Researcher: The target is the glucose-subfamily IIA component of the PTS system from Solobacterium.

Target sequence: MFLFHKKSMIYSPCDGTFKPLSEVKDEVFSKELMGKGFAVVPINGDIHSPVDGKVTMVFPTKHAIGITDRNNIEYILHIGIDTVQLKGAGFNVCVQEGDSVKAGDLLVNCDLAILKQAGYQTDVLVIVTNHKDVRIKQAGNLKVKEEIAYCENI

Starting minibinder: MSEEKKERIKKIREKVKENKEEFKKKFLENGFSEDDFKAALDIVDDNKDKVAKNKKKYSRLKMKLFIYFLIKFLLGLDGIDIEDLKALREEYFE

In silico complex, binder last:
Amino acid sequence: MFLFHKKSMIYSPCDGTFKPLSEVKDEVFSKELMGKGFAVVPINGDIHSPVDGKVTMVFPTKHAIGITDRNNIEYILHIGIDTVQLKGAGFNVCVQEGDSVKAGDLLVNCDLAILKQAGYQTDVLVIVTNHKDVRIKQAGNLKVKEEIAYCENI
Amino acid sequence: MSEEKKERIKKIREKVKENKEEFKKKFLENGFSEDDFKAALDIVDDNKDKVAKNKKKYSRLKMKLFIYFLIKFLLGLDGIDIEDLKALREEYFE
């Protein structure tokens, strides 16, 4: 008998520095009320898909993108903390709901200077909203499309 | 649903009702529409027919972000703790 354990691989959404979700300055995220995941503190504003899947949500204020992979794992890519308050300023979304994406595809060009000058944390969060078995593979300095985590026991 | 979870959800409904105008004001100030605010309230009010209608209008992930913002607002209120918020999440985040 052979069994393949399905994995949903999760890649870095940006060039930057890994930050454990517990260190994010937002209690709802850091207490995992939205799900398990991680953050990357970006060095530039090019924000890429962390997974292969379909774009199932572009939030009206453009700071959050939802993606659903082939295993029906649901991800929120949340750019910055409290950045809903920018009302779309600084976010240039390159995709629309219904688009198929691959890990590493550009999703949003974010003007980090606007976020920083307004006093917002720029953490880019990858949140897995409907699965509990999320494993972190690496930390430290990351580049787009490096394997950071995976969902197992799907 | 356990009796403890039911009591926690009831407390949340009461707090939202008591603070509805302030919550609406903050919601709109963050660029959400009145329809978005109503969809968030329908979750809390446990109005299953309206929640089901909202799921036809809004994606699952968009509804989850409405819950995120509701939870952020509730964290600012006296008498709400993390276990109350976990109960709300468990009941409606699926």

Modeller: All the structures and effects on binding discussed here are computed, not measured.

Researcher: Binder Y68, in helix 4, hydrogen-bonds to target D26 and packs against D26, V28, F29 and M34. Does Y68F improve binding?

Modeller: No, it is predicted to be a large regression, so the starting design remains the current lead. Phenylalanine keeps the contacts with target V28, F29 and M34 but loses D26, and binder F32 and K62 also give up some packing. The missing hydroxyl probably anchors the ring to that aspartate.

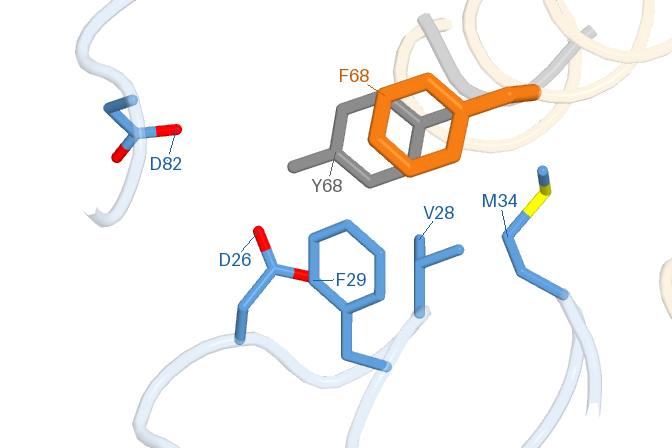
Y68F beside target D26, V28, F29 and M34, with the old side chain in gray, the new one in orange and target residues in blue. Dashes in these pictures mark polar contacts in a single prediction; the text goes by what most predictions agree on, which may be fewer bonds.

Researcher: Binder I67, also in helix 4, has no steady contact with the target. Does I67L reduce binding?

Modeller: No, predicted binding holds, and the current lead stays. Leucine makes no steady contact either, and a few packing contacts lost elsewhere have no evident cost.

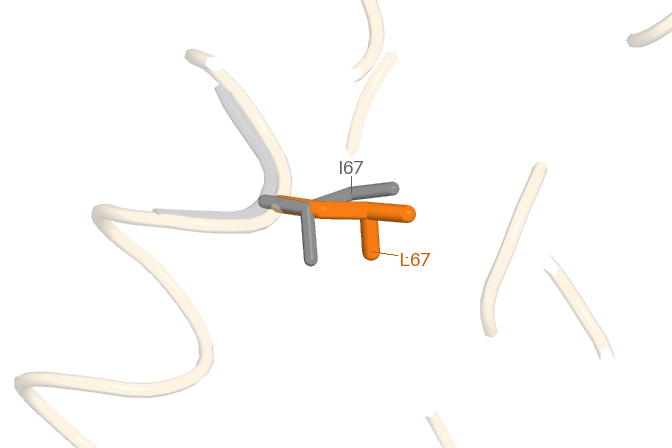
I67L, with no target residue near enough to draw.

Researcher: Binder F32 sits in a loop, against target F59 and V84. Say what F32I does to the interaction.

Modeller: Nothing notable in the prediction, so it is not carried forward. Isoleucine leaves target F59 and only grazes V84, which suggests the ring's packing contributes little.

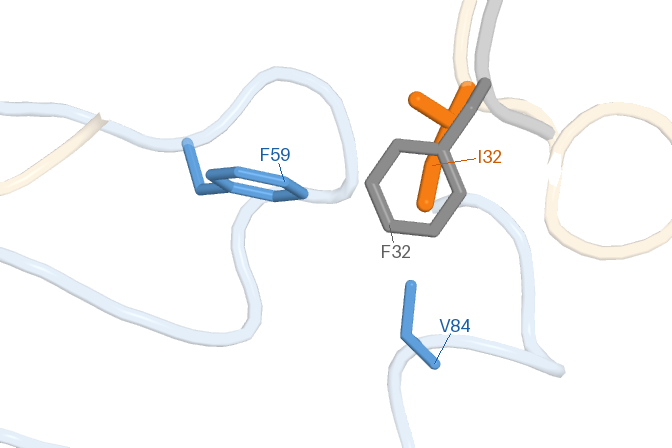
F32I with target F59 and V84.

Researcher: Binder L65, in helix 4, rests on target M57, F59 and I76. Is L65M likely to be harmful?

Modeller: Yes, it is predicted to be very harmful, and leucine stays. Methionine keeps those partners and reaches target A64 and H78, but the binder shifts position. Binder N30 and F32 lose target V84, and F32 also loses F59, while binder Y92 meets target P60. In this background, the longer side chain may fit only by displacing the binder.

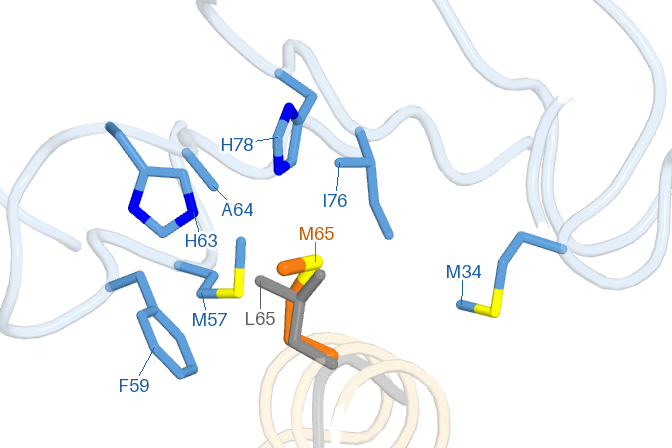
L65M among target M57, F59, A64, I76 and H78.

Researcher: Binder K62, in helix 4, lies against target M57, F59 and P60. What would you anticipate from K62M?

Modeller: A predicted improvement, and this mutant becomes the current lead. Methionine touches the same residues, while binder F66 and K86 lose packing, so added contacts are not the explanation. These target residues are nonpolar, and methionine probably suits them by offering a lysine-like reach without a charge that needs water around it.

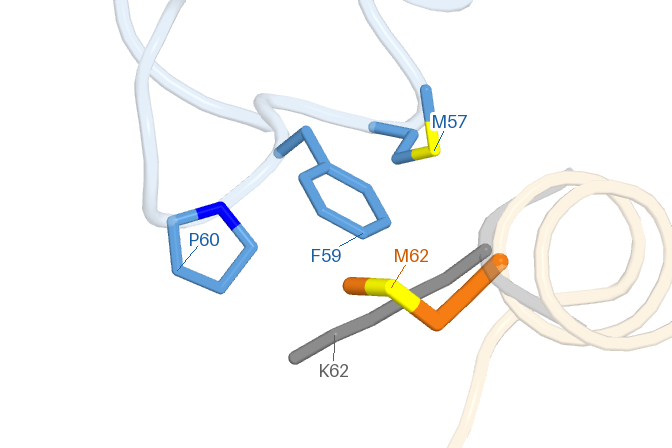
K62M against target M57, F59 and P60.

Researcher: Binder L61, next door, packs against target M57, G66, E74 and I76. Does L61F improve on the current lead?

Modeller: No, predicted binding is neither better nor worse, so leucine is kept. The ring adds target T56 and Y75, and binder I71 gains target L33. However, binder L65 loses target I76, and binder R89 loses its hydrogen bond to the target's T129 backbone. The gains and losses may cancel.

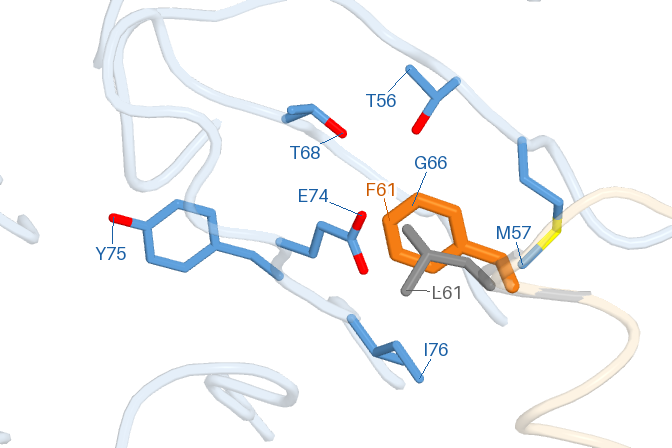
L61F with target T56, M57, G66, E74, Y75 and I76.

Researcher: With K62M in place, binder Y68 still bonds to target D26 and packs on D26, V28, F29 and M34. Does Y68F reduce binding here?

Modeller: Yes, it reduces predicted binding, and tyrosine stays. The ring again keeps its hydrophobic partners and loses target D26, while binder N30 comes off target V84. A decline in both backgrounds strengthens the inference that the hydrogen bond matters.

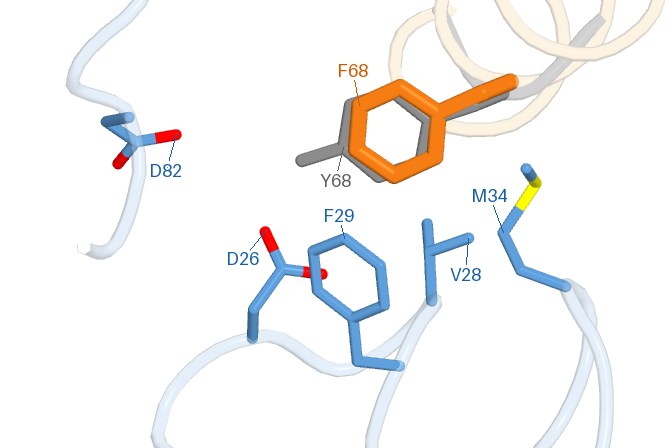
Y68F in the K62M background, near target D26, V28, F29 and M34.

Researcher: Binder L65 still touches target M57, F59 and I76. Say what L65M does to the interaction alongside K62M.

Modeller: It tightens the predicted interaction, making K62M/L65M the current lead. Methionine keeps those contacts and adds target A64, this time without reaching H78 or shifting the binder. Binder L75 also gains target V28, and binder F93 gains target T129.

Only K62M separates this mutant from the earlier L65M. Binder positions 62 and 65 lie about a helical turn apart and share target M57 and F59, so the residue at 62 plausibly governs how well methionine settles at 65.

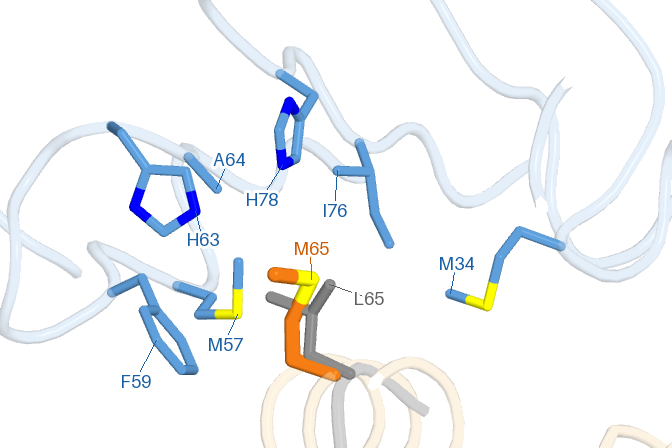
L65M in the K62M background, among target M57, F59, A64 and I76.

Researcher: Binder K72, in helix 4, forms salt bridges with target D26 and D82 and touches V28. Is K72E likely to be harmful?

Modeller: No, it is predicted to be neutral, and the current lead is unchanged. Glutamate removes both salt bridges and puts a negative charge near both aspartates, so the contacts do not explain this tolerance. A salt bridge in a model need not contribute much.

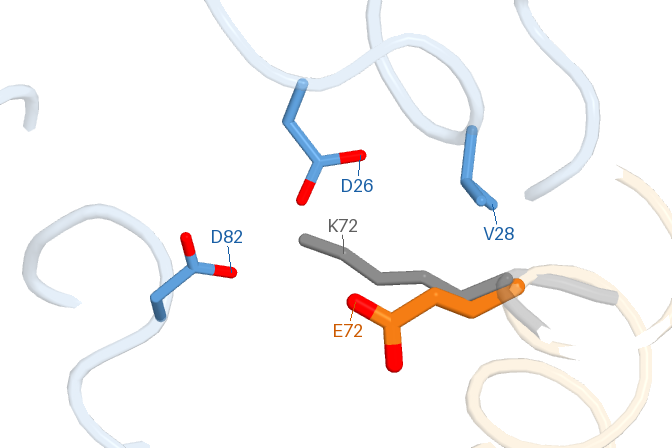
K72E near target D26, V28 and D82.

Researcher: Binder E7, in helix 1, makes no lasting target contact. What would you anticipate from E7K?

Modeller: Essentially no change in predicted binding, so it is not adopted. Lysine is also out of contact, probably too distant for the charge reversal to matter.

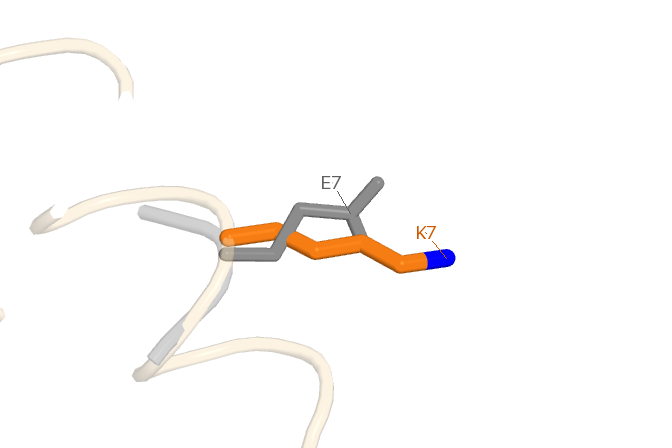
E7K, with no target residue within drawing range.

Researcher: In the current lead, binder F69 in helix 4 packs against target F59 and V84. Is F69I an improvement?

Modeller: No, it is a predicted regression, and phenylalanine stays. Isoleucine loses target V84 and only brushes F59. Binder F32 gains target P60, but binder Y68, L75 and F93 lose packing on target D26, V28 and T129, respectively. The shorter, branched side chain probably cannot span the patch that the ring covers.

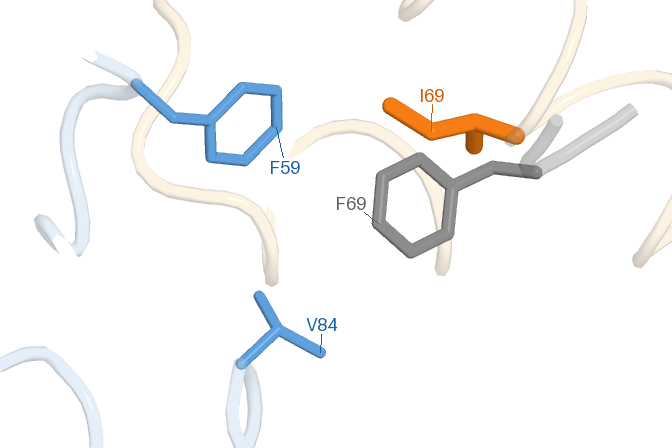
F69I with target F59 and V84.

Researcher: Binder R89, in helix 5, hydrogen-bonds to the target backbone at L33 and T129 and packs on L33. Does R89Y reduce binding?

Modeller: Yes, predicted binding falls, so arginine is retained. Tyrosine packs on target L33 and M34 but makes neither hydrogen bond. Helix 4 picks up contacts with target T129 and D26, while binder L75, L85 and F93 lose some packing. Arginine's long reach and multiple hydrogen-bond donors likely let it link two stretches of backbone in a way tyrosine cannot.

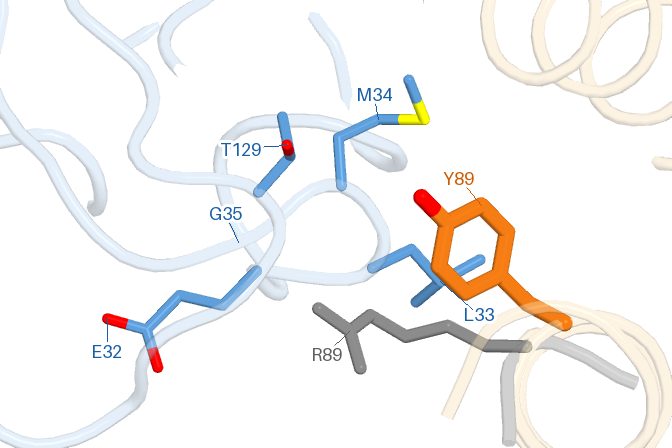
R89Y beside target L33, M34 and T129.

Researcher: Binder K38, in helix 2, has no stable contact with the target. Say what K38Q does to the interaction.

Modeller: The modelled interaction holds, and the current lead stays. Glutamine likewise makes no steady contact, so removing this charge seems to matter little.

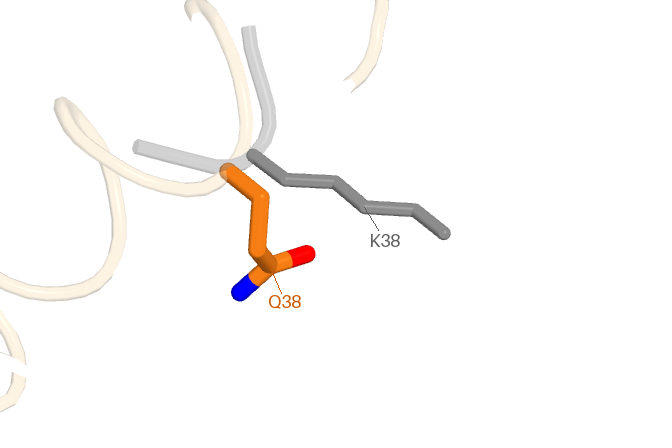
K38Q, with no target residue close enough to show.

Researcher: Binder F32, in its loop, touches target F59 and V84 in the current lead. Is F32R likely to be harmful?

Modeller: No, the prediction is neutral, and it is not carried forward. Arginine lies against target F59 and P60, leaving V84. Since isoleucine was also tolerated, this position seems undemanding about shape and charge, unlike binder F69, which touches the same target residues.

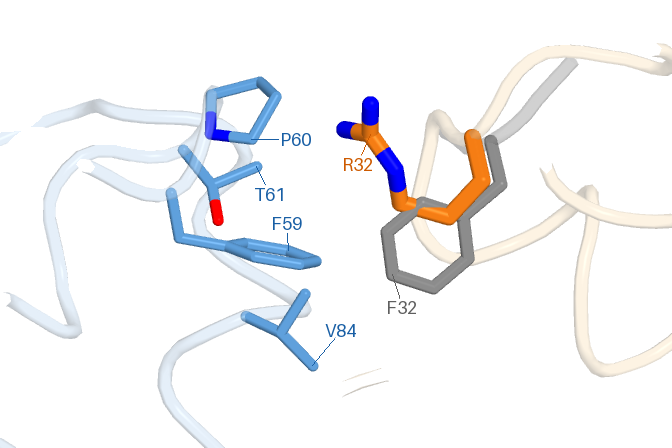
F32R near target F59, P60 and V84.

Researcher: Binder K64, in helix 4, forms a salt bridge with target E74, and both hydrogen-bonds to and packs against T129. What would you anticipate from K64M?

Modeller: A decline in predicted binding, so lysine stays. Methionine packs on target M34 and T129 but loses both polar interactions. Binder F93 comes off those same two residues, and new contacts elsewhere, including a salt bridge from binder E94 to target K132, do not compensate. Lysine's charged tip has partners here, which probably explains why the swap that helps at binder position 62 hurts at 64.

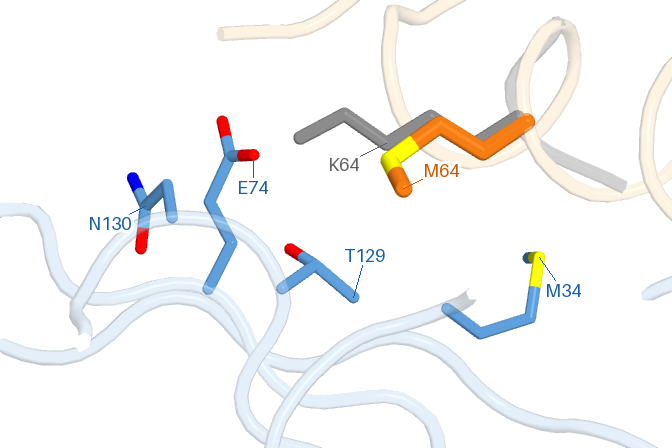
K64M with target M34, E74 and T129.

Researcher: Which design is best overall?

Modeller: K62M/L65M. It is predicted to bind far better than the starting design, with a confidently modelled interface.

Its sequence: MSEEKKERIKKIREKVKENKEEFKKKFLENGFSEDDFKAALDIVDDNKDKVAKNKKKYSRLMMKMFIYFLIKFLLGLDGIDIEDLKALREEYFE

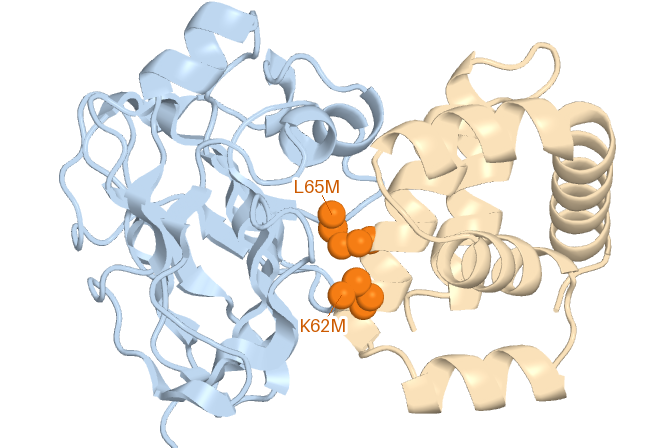
The whole final complex, with the target in pale blue, the binder in pale orange and the side chains that differ from the start as orange spheres.

Researcher: What does this target want from a binder?

Modeller: The predictions favor nonpolar packing from helix 4, supported by specific polar contacts. Over the target patch of M57, F59, P60, A64 and I76, they favor methionine at binder positions 62 and 65, with the one at 65 helping only when 62 is also methionine. Binder position 61 accepts leucine or phenylalanine, while position 69 does better with an aromatic ring across target F59 and V84.

The favored polar anchors are binder Y68 to target D26, binder K64 to target E74 and T129, and binder R89 to the target backbone at L33 and T129. The predictions argue against trading these for packing alone, shrinking F69 to isoleucine, or introducing L65M by itself. The substitutions tried at binder positions 7, 32, 38, 67 and 72 make little predicted difference.